Q: An isoleucine on one of the target's helices lies where loops from both antibody chains meet. The target is an ASCH domain-containing protein from Chloroflexota, and the binder is an antibody Fv.

Target: MNDPVAYLDAIKLRLIASPIIAEYRIVKERATRTDGYLRVRATLVNGDSLELVEAFERGRSEIVVLDYRHQWMDAVQSRLRRRWDGAPHHPELSGFPHHVHAENEEHVIAGHPMSILAILDELERLT

Starting design: VH: QVQLVQSGAEVKKPGASVKVSCKASGYTLTSYAMHWVRQAPGQGLEYMGWILPKTGMTNYAQKFQGRVTMTRDTSISTVYMEVRRLRSDDTAVYYCATKRGYGLVWGQGTLVTVSS VL: DIVMTQSPSSLSASVGDRVTITCRASQNVHIFLHWYQHEPGKAPKLLIYAARYLQGGVTSRFSGSGSGTDFTLTISTLQPEDFATYYCLQLWGSPWTFGGGTKVDIK

This is the structural model for those sequences.
């Protein structure tokens, strides 16, 4: 699949079906024939909050993730559990610009590109 | 099989409280939100809110804020929904429901009758 | 709250009829709309999820269409077991909200 509109719909269906999401709100969305964007805020069943942001575009045979920022905070939003992003602020890490901020905002480890679909799969394994 | 079994029908007077139980089996209670929905006689379905059994966190629809309390006892895989200061228009069948795939698995319903 | 306006509120029909029920949302709910069938004394039964997808085990006589604010449930050839009340549910916004229901009665 490489249609941004269909891809955006696939993400929405995944949100509806996810066992770990108690509720969500789509803050911003856009999809055209060539590209798309989604920002979602969610409450997880353990009470934590999750913000999901992905920009994507049509590739030859699949969707290409252009940029992302996903953030998982504890139940009172007082402590970062993880952040995944592709922003170029840690060039020293393996997998730059993709990296993961673990536990609190001061700990940064190397990451890999993460779609919203991949984040939901990952969180369902961790929790 | 995921199942939700609710407590039996109740008859209450105006001003009283009612507490309906919902016992879950076939899944881990703390891994899912539990939703509550009611239907008054001759009326449509009405969403009341949810509880997260792991933490006890709740979210109530505006209409029910202040009169409804949802709680849980995870040791017996049970959630509770209590309506206080009952009025005749609280007469309804009350359902618990939990997410399964795209839909919900529902309890059998609990009729609460409020009569003066 | 997102208001779901469902019409008609009731209808009378015969076995074999084509039945069409509509829901209109007060704001864009995209594809986040489910259709339920409900008989008194039983739990609601999911028919259509995300506006147009048939739930497993549900007869293909049921179909759904629409997105955004306007949605339609169609029963192509009404059967005796289809006399029930039908509800749309939006799950885009919190709180979730149901339409007022459409009671389908035997003519």
């Amino acid at each position: 699949m490489n249609d941004p509109v269909a891809y955006l719909d696939a993400i929405k269906l995944r949100l509806i079906a996810s066992p770990i999401i108690a509720e969500y709100r789509i803050v911003k969305e856009r999809a055209t024939r060539t590209d798309g964007y989604l920002r979602v805020r969610a409450t997880l069943v353990n009470g934590d909050s999750l913000e999901l942001v992905e920009a994507f575009e049509r590739g030859r045979s699949e969707i290409v993730v252009l940029d992302y920022r996903h953030q998982w905070m504890d139940a009172v939003q007082s402590r970062l559990r993880r952040r995944w992003d592709g922003a170029p602020h840690h060039p020293e890490l393996s997998g730059f610009p993709h990296h993961v901020h673990a536990e609190n905002e001061e700990h940064v480890i190397a990451g890999h590109p993460m779609s919203i679909l991949a984040i939901l799969d990952e969180l369902e394994r961790l929790t | 099989q995921v199942q939700l079994v609710q407590s039996g029908a109740e008859v209450k007077k105006p001003g009283a409280s009612v507490k309906v139980s919902c016992k879950a089996s076939g899944y881990t209670l703390t891994s899912y939100a539990m939703h509550w929905v009611r239907q008054a006689p001759g009326q449509g379905l009405e969403y009341m809110g949810w509880i997260l059994p792991k933490t006890g966190m709740t979210n109530y629809a505006q209409k029910f804020q202040g009169r409804v309390t949802m709680t849980r006892d995870t040791s017996i895989s049970t959630v509770y929904m209590e309506v206080r200061r009952l009025r005749s228009d609280d007469t309804a069948v009350y359902y618990c429901a939990t997410k399964r795939g795209y839909g919900l698995v529902w309890g059998q319903g609990t009729l609460v009758t409020v009569s003066s | 709250d997102i208001v779901m306006t469902q019409s008609p509120s009731s209808l009378s029909a015969s076995v074999g009829d084509r039945v069409t029920i509509t829901c209109r949302a007060s704001q864009n709910v995209h594809i986040f709309l489910h259709w339920y069938q409900h008989e008194p004394g039983k739990a609601p039964k999911l028919l259509i999820y995300a506006a147009r997808y048939l739930q497993g085990g549900v007869t293909s006589r049921f179909s759904g269409s629409g997105s955004g604010t306007d949605f339609t449930l169609t029963i192509s050839t009404l059967q005796p077991e289809d006399f029930a009340t039908y509800y749309c549910l939006q799950l885009w916004g919190s709180p979730w909200t149901f339409g007022g229901g459409t009671k389908v009665d035997i003519k």

How should I read the results?

A: The structures are models, and every effect on binding comes from a calculation on the interface, with no measurement behind it. Numbering is sequential along each chain, which makes that isoleucine target Ile16. Binder residues are marked heavy or light, and each variant is built on the running best, initially the starting design.

Q: Heavy Asn59 in CDR-H2 hydrogen-bonds to target Glu23. What does Asn59→Glu do?

A: It is predicted to diminish binding sharply, and the variant has no reliable modelled pose. The likely trouble is that a hydrogen-bond donor becomes a negative charge facing another negative charge.

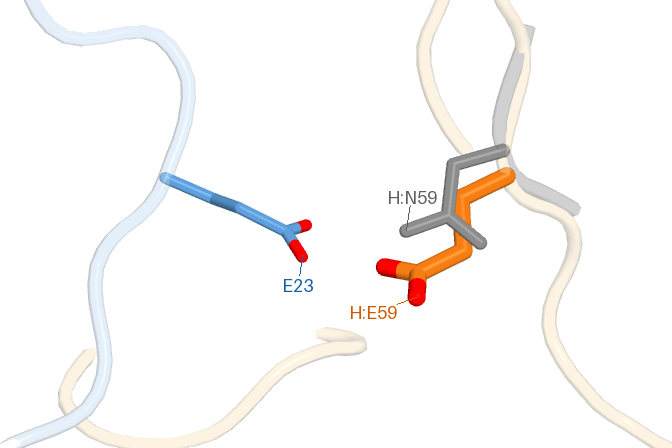
Heavy Asn59→Glu laid onto the earlier pose, with the old side chain gray, the new one orange and target Glu23 blue. These views use one predicted model apiece and draw its polar contacts as dashes; the text goes by what most predictions agree on, which may be fewer bonds.

Q: Heavy Lys99 in CDR-H3 hydrogen-bonds to the backbone of target Ile16 and Ser18. How does Lys99→Leu fare?

A: It scores below the running best, and its placement is uncertain. Lysine's ammonium group suits the carbonyl oxygens exposed where a helix ends, and leucine presumably leaves them without a partner.

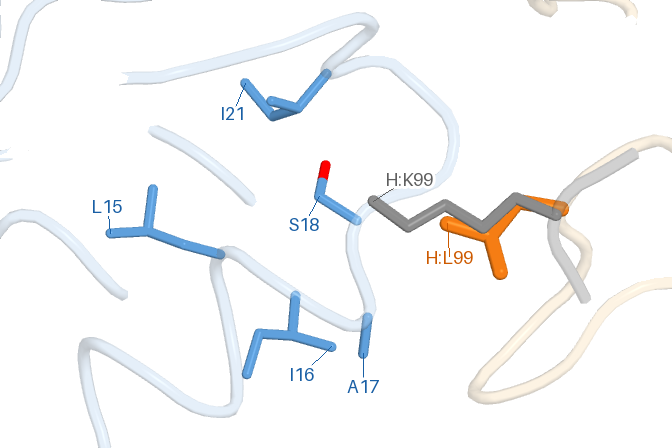
Heavy Lys99→Leu near target Ile16, Ser18 and Ile21.

Q: Light Leu91 in CDR-L3 rests against target Ile16, and its backbone hydrogen-bonds to target Tyr24. What about Leu91→Trp?

A: Computed binding goes down steeply. No trustworthy pose emerges, but the indole may be too bulky for this spot between the target's helix and strand.

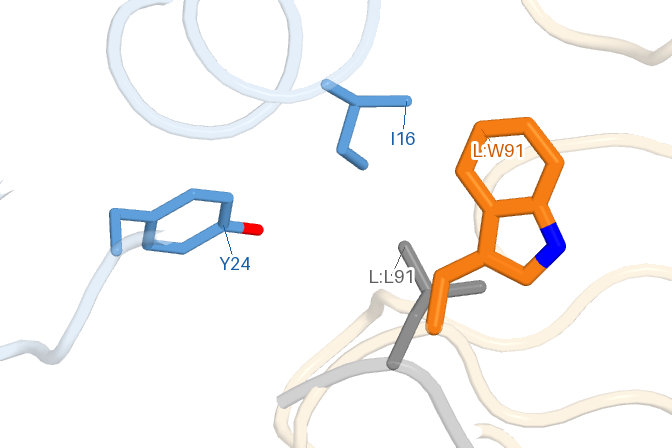
Light Leu91→Trp with target Ile16 and Tyr24.

Q: Light His30 in CDR-L1 touches target Glu29 and hydrogen-bonds to it. What happens with His30→Ile?

A: The variant underperforms badly in silico and cannot be placed with confidence. Isoleucine has no side-chain donor, so it probably makes a poor neighbour for the carboxylate.

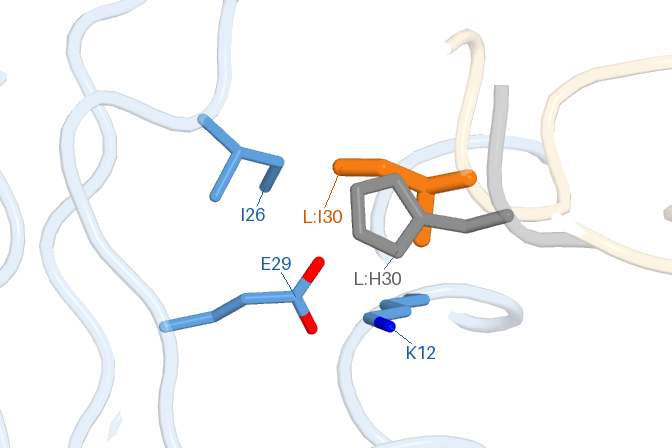
Light His30→Ile with target Lys12, Ile26 and Glu29.

Q: Heavy Ala33 in CDR-H1 sits against target Ala22. How does Ala33→Arg compare?

A: It is predicted to destabilize the complex greatly, leaving the binding geometry unresolved. Two alanines in contact suggest a close approach with little room for arginine.

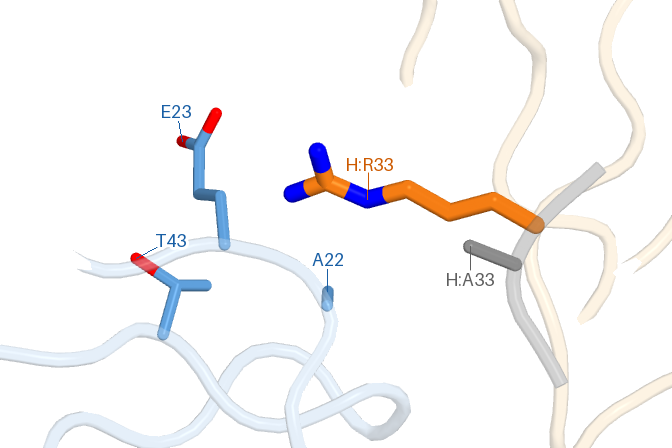
Heavy Ala33→Arg with target Ala22, Glu23 and Thr43.

Q: Light Ile31 in CDR-L1 contacts target Asp9. What comes of Ile31→Thr?

A: It scores far below the running best, with no dependable pose. Threonine seems a reasonable partner for aspartate, so that contact doesn't explain the loss.

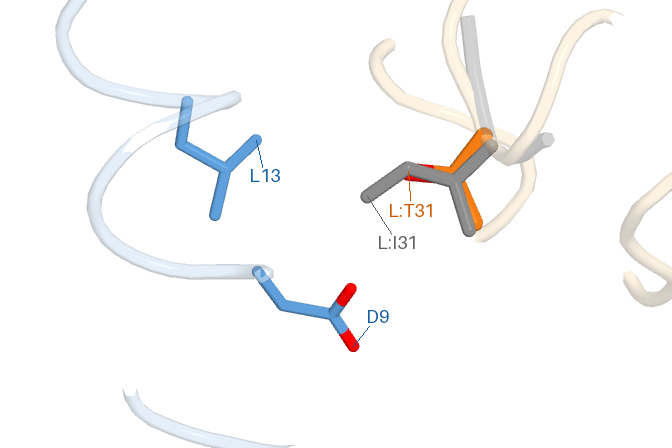
Light Ile31→Thr laid onto the earlier pose, with target Asp9 and Leu13.

Q: Back at heavy Lys99, with its bonds to the backbone of target Ile16 and Ser18, what does Lys99→Asn do?

A: Computed binding goes down by a wide margin, and the pose is again in doubt. Asparagine can donate hydrogen bonds, which suggests that lysine's reach or charge matters too.

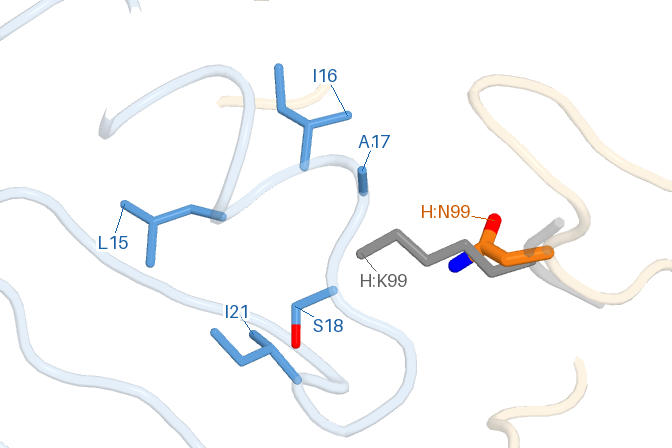
Heavy Lys99→Asn laid onto the earlier pose, near target Ile16, Ser18 and Ile21.

Q: Light Phe32 in CDR-L1 lies against target Lys12, Ile16, Tyr24 and Ile26. What is the effect of Phe32→Val?

A: The variant scores about level with the running best and is not kept. Valine retains only the contact with target Ile16, while light His30 picks up target Lys12. That may compensate in part, or the ring may contribute less than its broad footprint suggests.

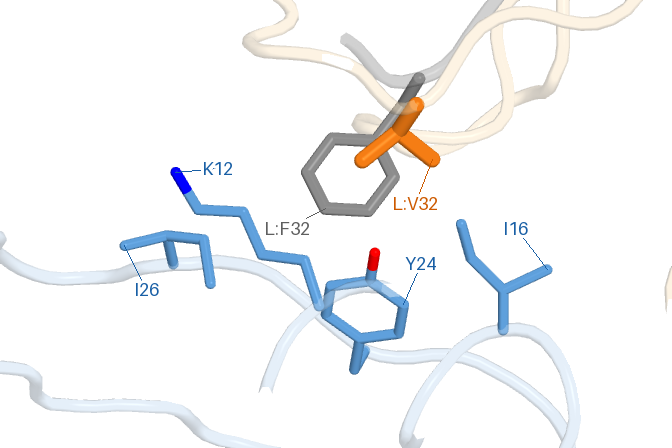
Light Phe32→Val with target Lys12, Ile16, Tyr24 and Ile26.

Q: Light Leu91 still touches target Ile16 and bonds through its backbone to target Tyr24. How does Leu91→Ala do?

A: It is predicted to boost binding and becomes the running best. Alanine only grazes target Tyr24, while across the interface heavy Thr55 now meets target Asn46. A smaller side chain may let the Fv settle differently, though the local contacts don't explain the gain.

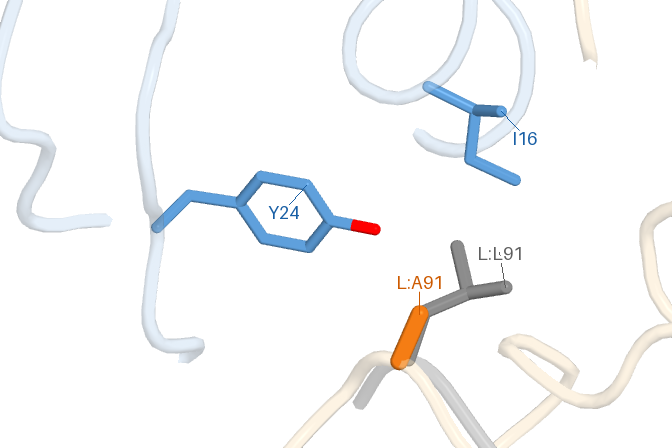
Light Leu91→Ala with target Ile16 and Tyr24.

Q: In this design, heavy Lys99 hydrogen-bonds to the backbone of target Ile16, Ser18 and Ile21. What about Lys99→Tyr?

A: That mutation is predicted to diminish binding severely, and no convincing pose remains. Like leucine and asparagine, tyrosine lacks a flexible, positively charged tip, which is probably what lets lysine engage several carbonyls at once.

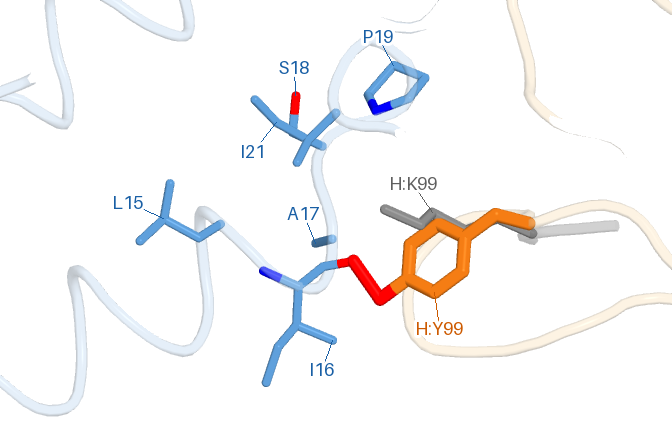
Heavy Lys99→Tyr near target Ile16, Ser18, Pro19 and Ile21.

Q: Heavy Tyr32 in CDR-H1 leans on target Pro19. Where does Tyr32→Arg land?

A: It outperforms the running best in silico and is carried forward. Arginine leans on the same proline, so the contacts offer no clear reason for the improvement.

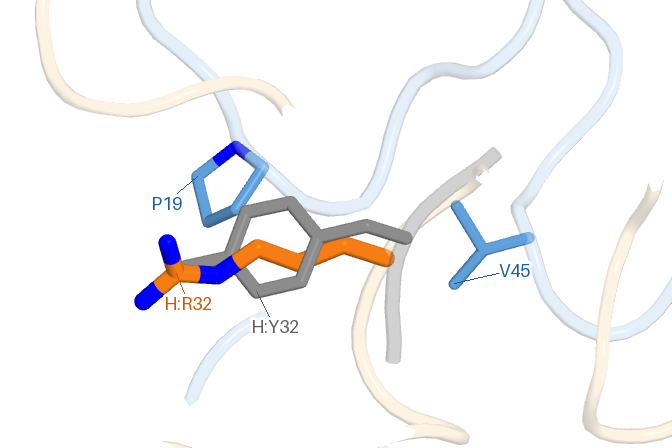
Heavy Tyr32→Arg with target Pro19 and Val45.

Q: Light Trp92 in CDR-L3 now lies against target Arg25 and Ile26. What follows from Trp92→Asn?

A: Computed binding goes up greatly, making this the running best. Asparagine still touches target Arg25 and adds a hydrogen bond to the backbone of target Ile26. A small amide plausibly suits the exposed strand backbone better than an indole does.

Other contacts shift too. Heavy Ala33 regains target Ala22, and heavy Lys99 gains contact with target Ile16 and a bond to the backbone of target Leu15. Heavy Asn59 and light Ser94 lose their bonds to target Glu23. Some of the gain may therefore come from a changed overall fit.

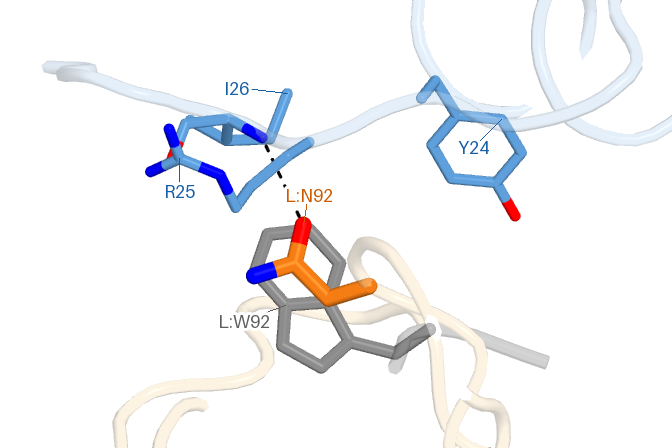
Light Trp92→Asn with target Tyr24, Arg25 and Ile26.

Q: Heavy Leu52 in CDR-H2 makes a nonpolar contact with target Val45. How does Leu52→Lys turn out?

A: It is predicted to destabilize the complex and is dropped. Lysine touches target Ala22 and Val45 and hydrogen-bonds to target Thr43 and the backbone of target Leu44. However, heavy Ala33 loses target Ala22, and heavy Trp50 loses both its bond and its packing with target Glu23. Those losses, perhaps with the cost of partly burying a charge, seem to outweigh the new bonds.

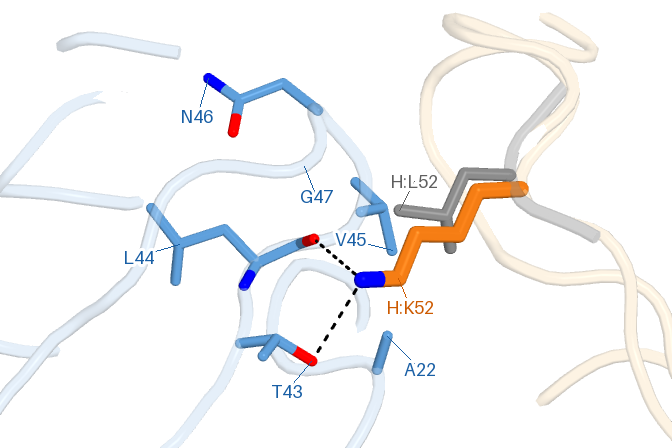
Heavy Leu52→Lys near target Ala22, Thr43, Leu44 and Val45.

Q: Light Ala91 now hydrogen-bonds through its backbone to target Tyr24. What if Ala91→Leu restores the original residue?

A: Computed binding is essentially unchanged, so alanine stays. Leucine only brushes target Tyr24. Alanine's earlier advantage apparently depends on its surroundings, possibly on the bulky tryptophan that used to sit next door.

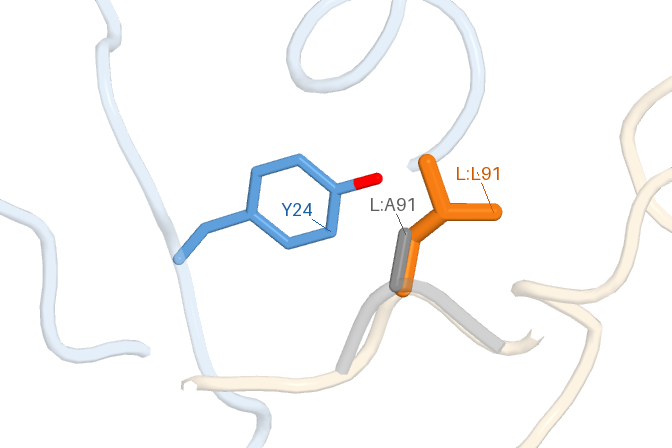
Light Ala91→Leu with target Tyr24.

Q: Heavy Asn59 is now only in glancing contact with target Glu23. What does Asn59→His do?

A: It scores roughly the same as the running best and is not adopted. Histidine finds no lasting partner on the target. Heavy Trp50 loses its bond to target Glu23, and heavy Lys99 loses its bond to the backbone of target Leu15 and its packing against target Ser18. These particular contacts may count for little here.

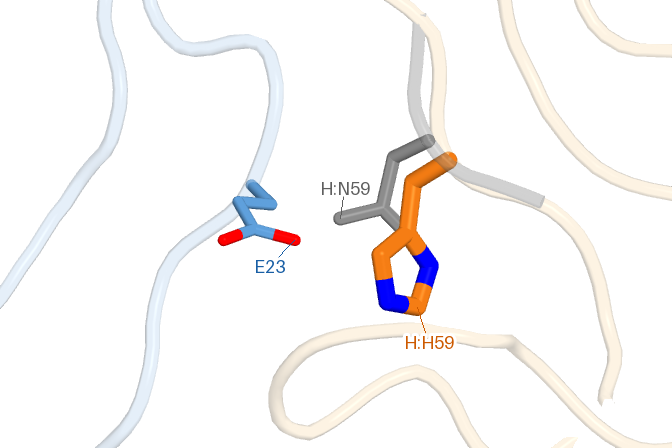
Heavy Asn59→His with target Glu23.

Q: Heavy Thr55 in CDR-H2 sits against target Asn46. And Thr55→Val?

A: Predicted binding holds steady, and threonine is retained. Valine has a similar shape and makes the same contact, which suggests the hydroxyl is dispensable.

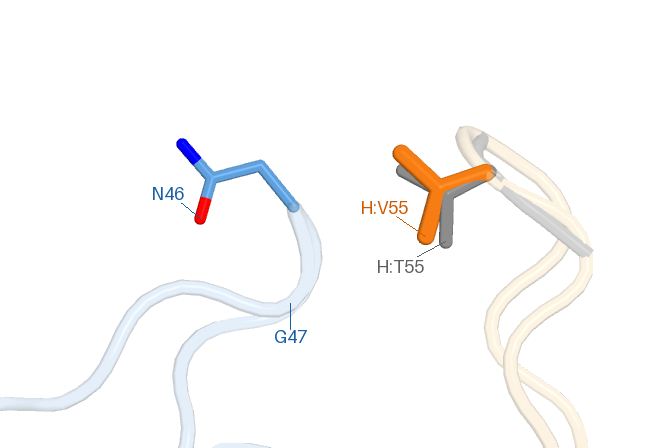
Heavy Thr55→Val with target Asn46 and Gly47.

Q: Heavy Gly101 in CDR-H3 skims target Ile16 and Ala17. What happens with Gly101→Pro?

A: The two designs are about even in silico, so glycine remains. Proline skims the same residues, while heavy Trp50 stops packing against target Glu23 and heavy Lys99 against target Ile16 and Ser18. The loop appears to tolerate a stiffer residue without benefiting from it.

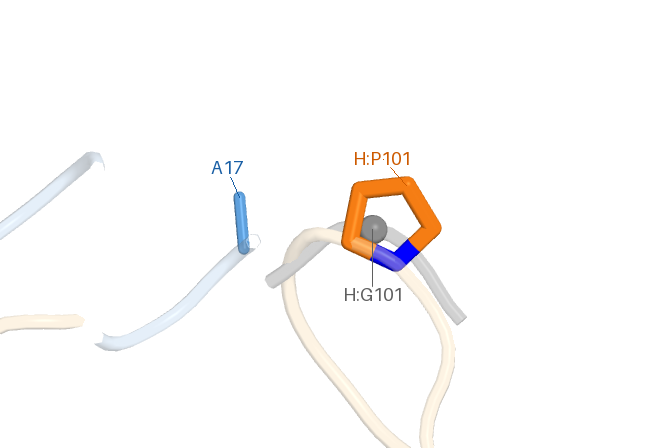
Heavy Gly101→Pro with target Ala17.

Q: Which design comes out best overall?

A: The one carrying light Leu91→Ala, heavy Tyr32→Arg and light Trp92→Asn. It scores far above the starting design, and its interface is predicted with confidence.

Final design: VH: QVQLVQSGAEVKKPGASVKVSCKASGYTLTSRAMHWVRQAPGQGLEYMGWILPKTGMTNYAQKFQGRVTMTRDTSISTVYMEVRRLRSDDTAVYYCATKRGYGLVWGQGTLVTVSS VL: DIVMTQSPSSLSASVGDRVTITCRASQNVHIFLHWYQHEPGKAPKLLIYAARYLQGGVTSRFSGSGSGTDFTLTISTLQPEDFATYYCLQANGSPWTFGGGTKVDIK

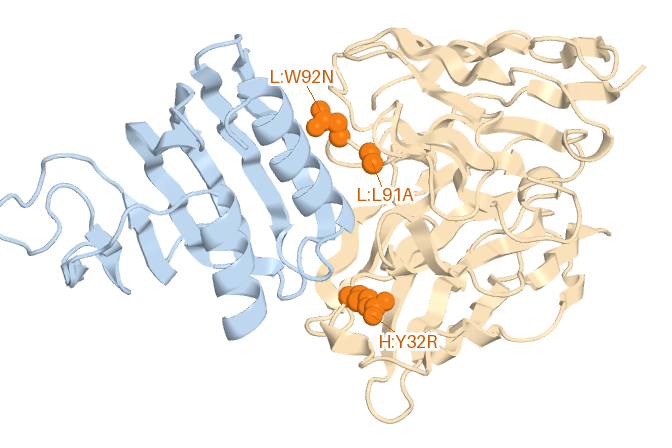
The whole final complex, with the target pale blue, the binder pale orange and the side chains that differ from the start as orange spheres.

Q: What does this target want from a binder?

A: At the end of the target's helix, the predictions favor lysine at heavy 99, bonding to the backbone of target Leu15, Ile16, Ser18 and Ile21. In the model, heavy Tyr102 and light Phe32 cover the nonpolar patch around target Ile16, although valine does about as well at light 32. Nearby, the predictions prefer light Ile31 to threonine, and hydrogen-bonding light His30 to isoleucine opposite target Glu29.

Along the target's strand, they favor compact side chains: asparagine at light 92 to bond with the backbone of target Ile26, alanine at heavy 33, and alanine at light 91, where leucine does as well once the other mutations are present. They also favor nonpolar heavy Leu52 against target Val45, and arginine at heavy 32, though it is not among the final model's steady contacts.

The predictions argue against an acid facing target Glu23, very large side chains at heavy 33 or light 91, and neutral replacements for heavy Lys99. They also warn against judging a mutation by its own new hydrogen bonds, since lysine at heavy 52 gains bonds while its neighbours lose contacts, and computed binding goes down.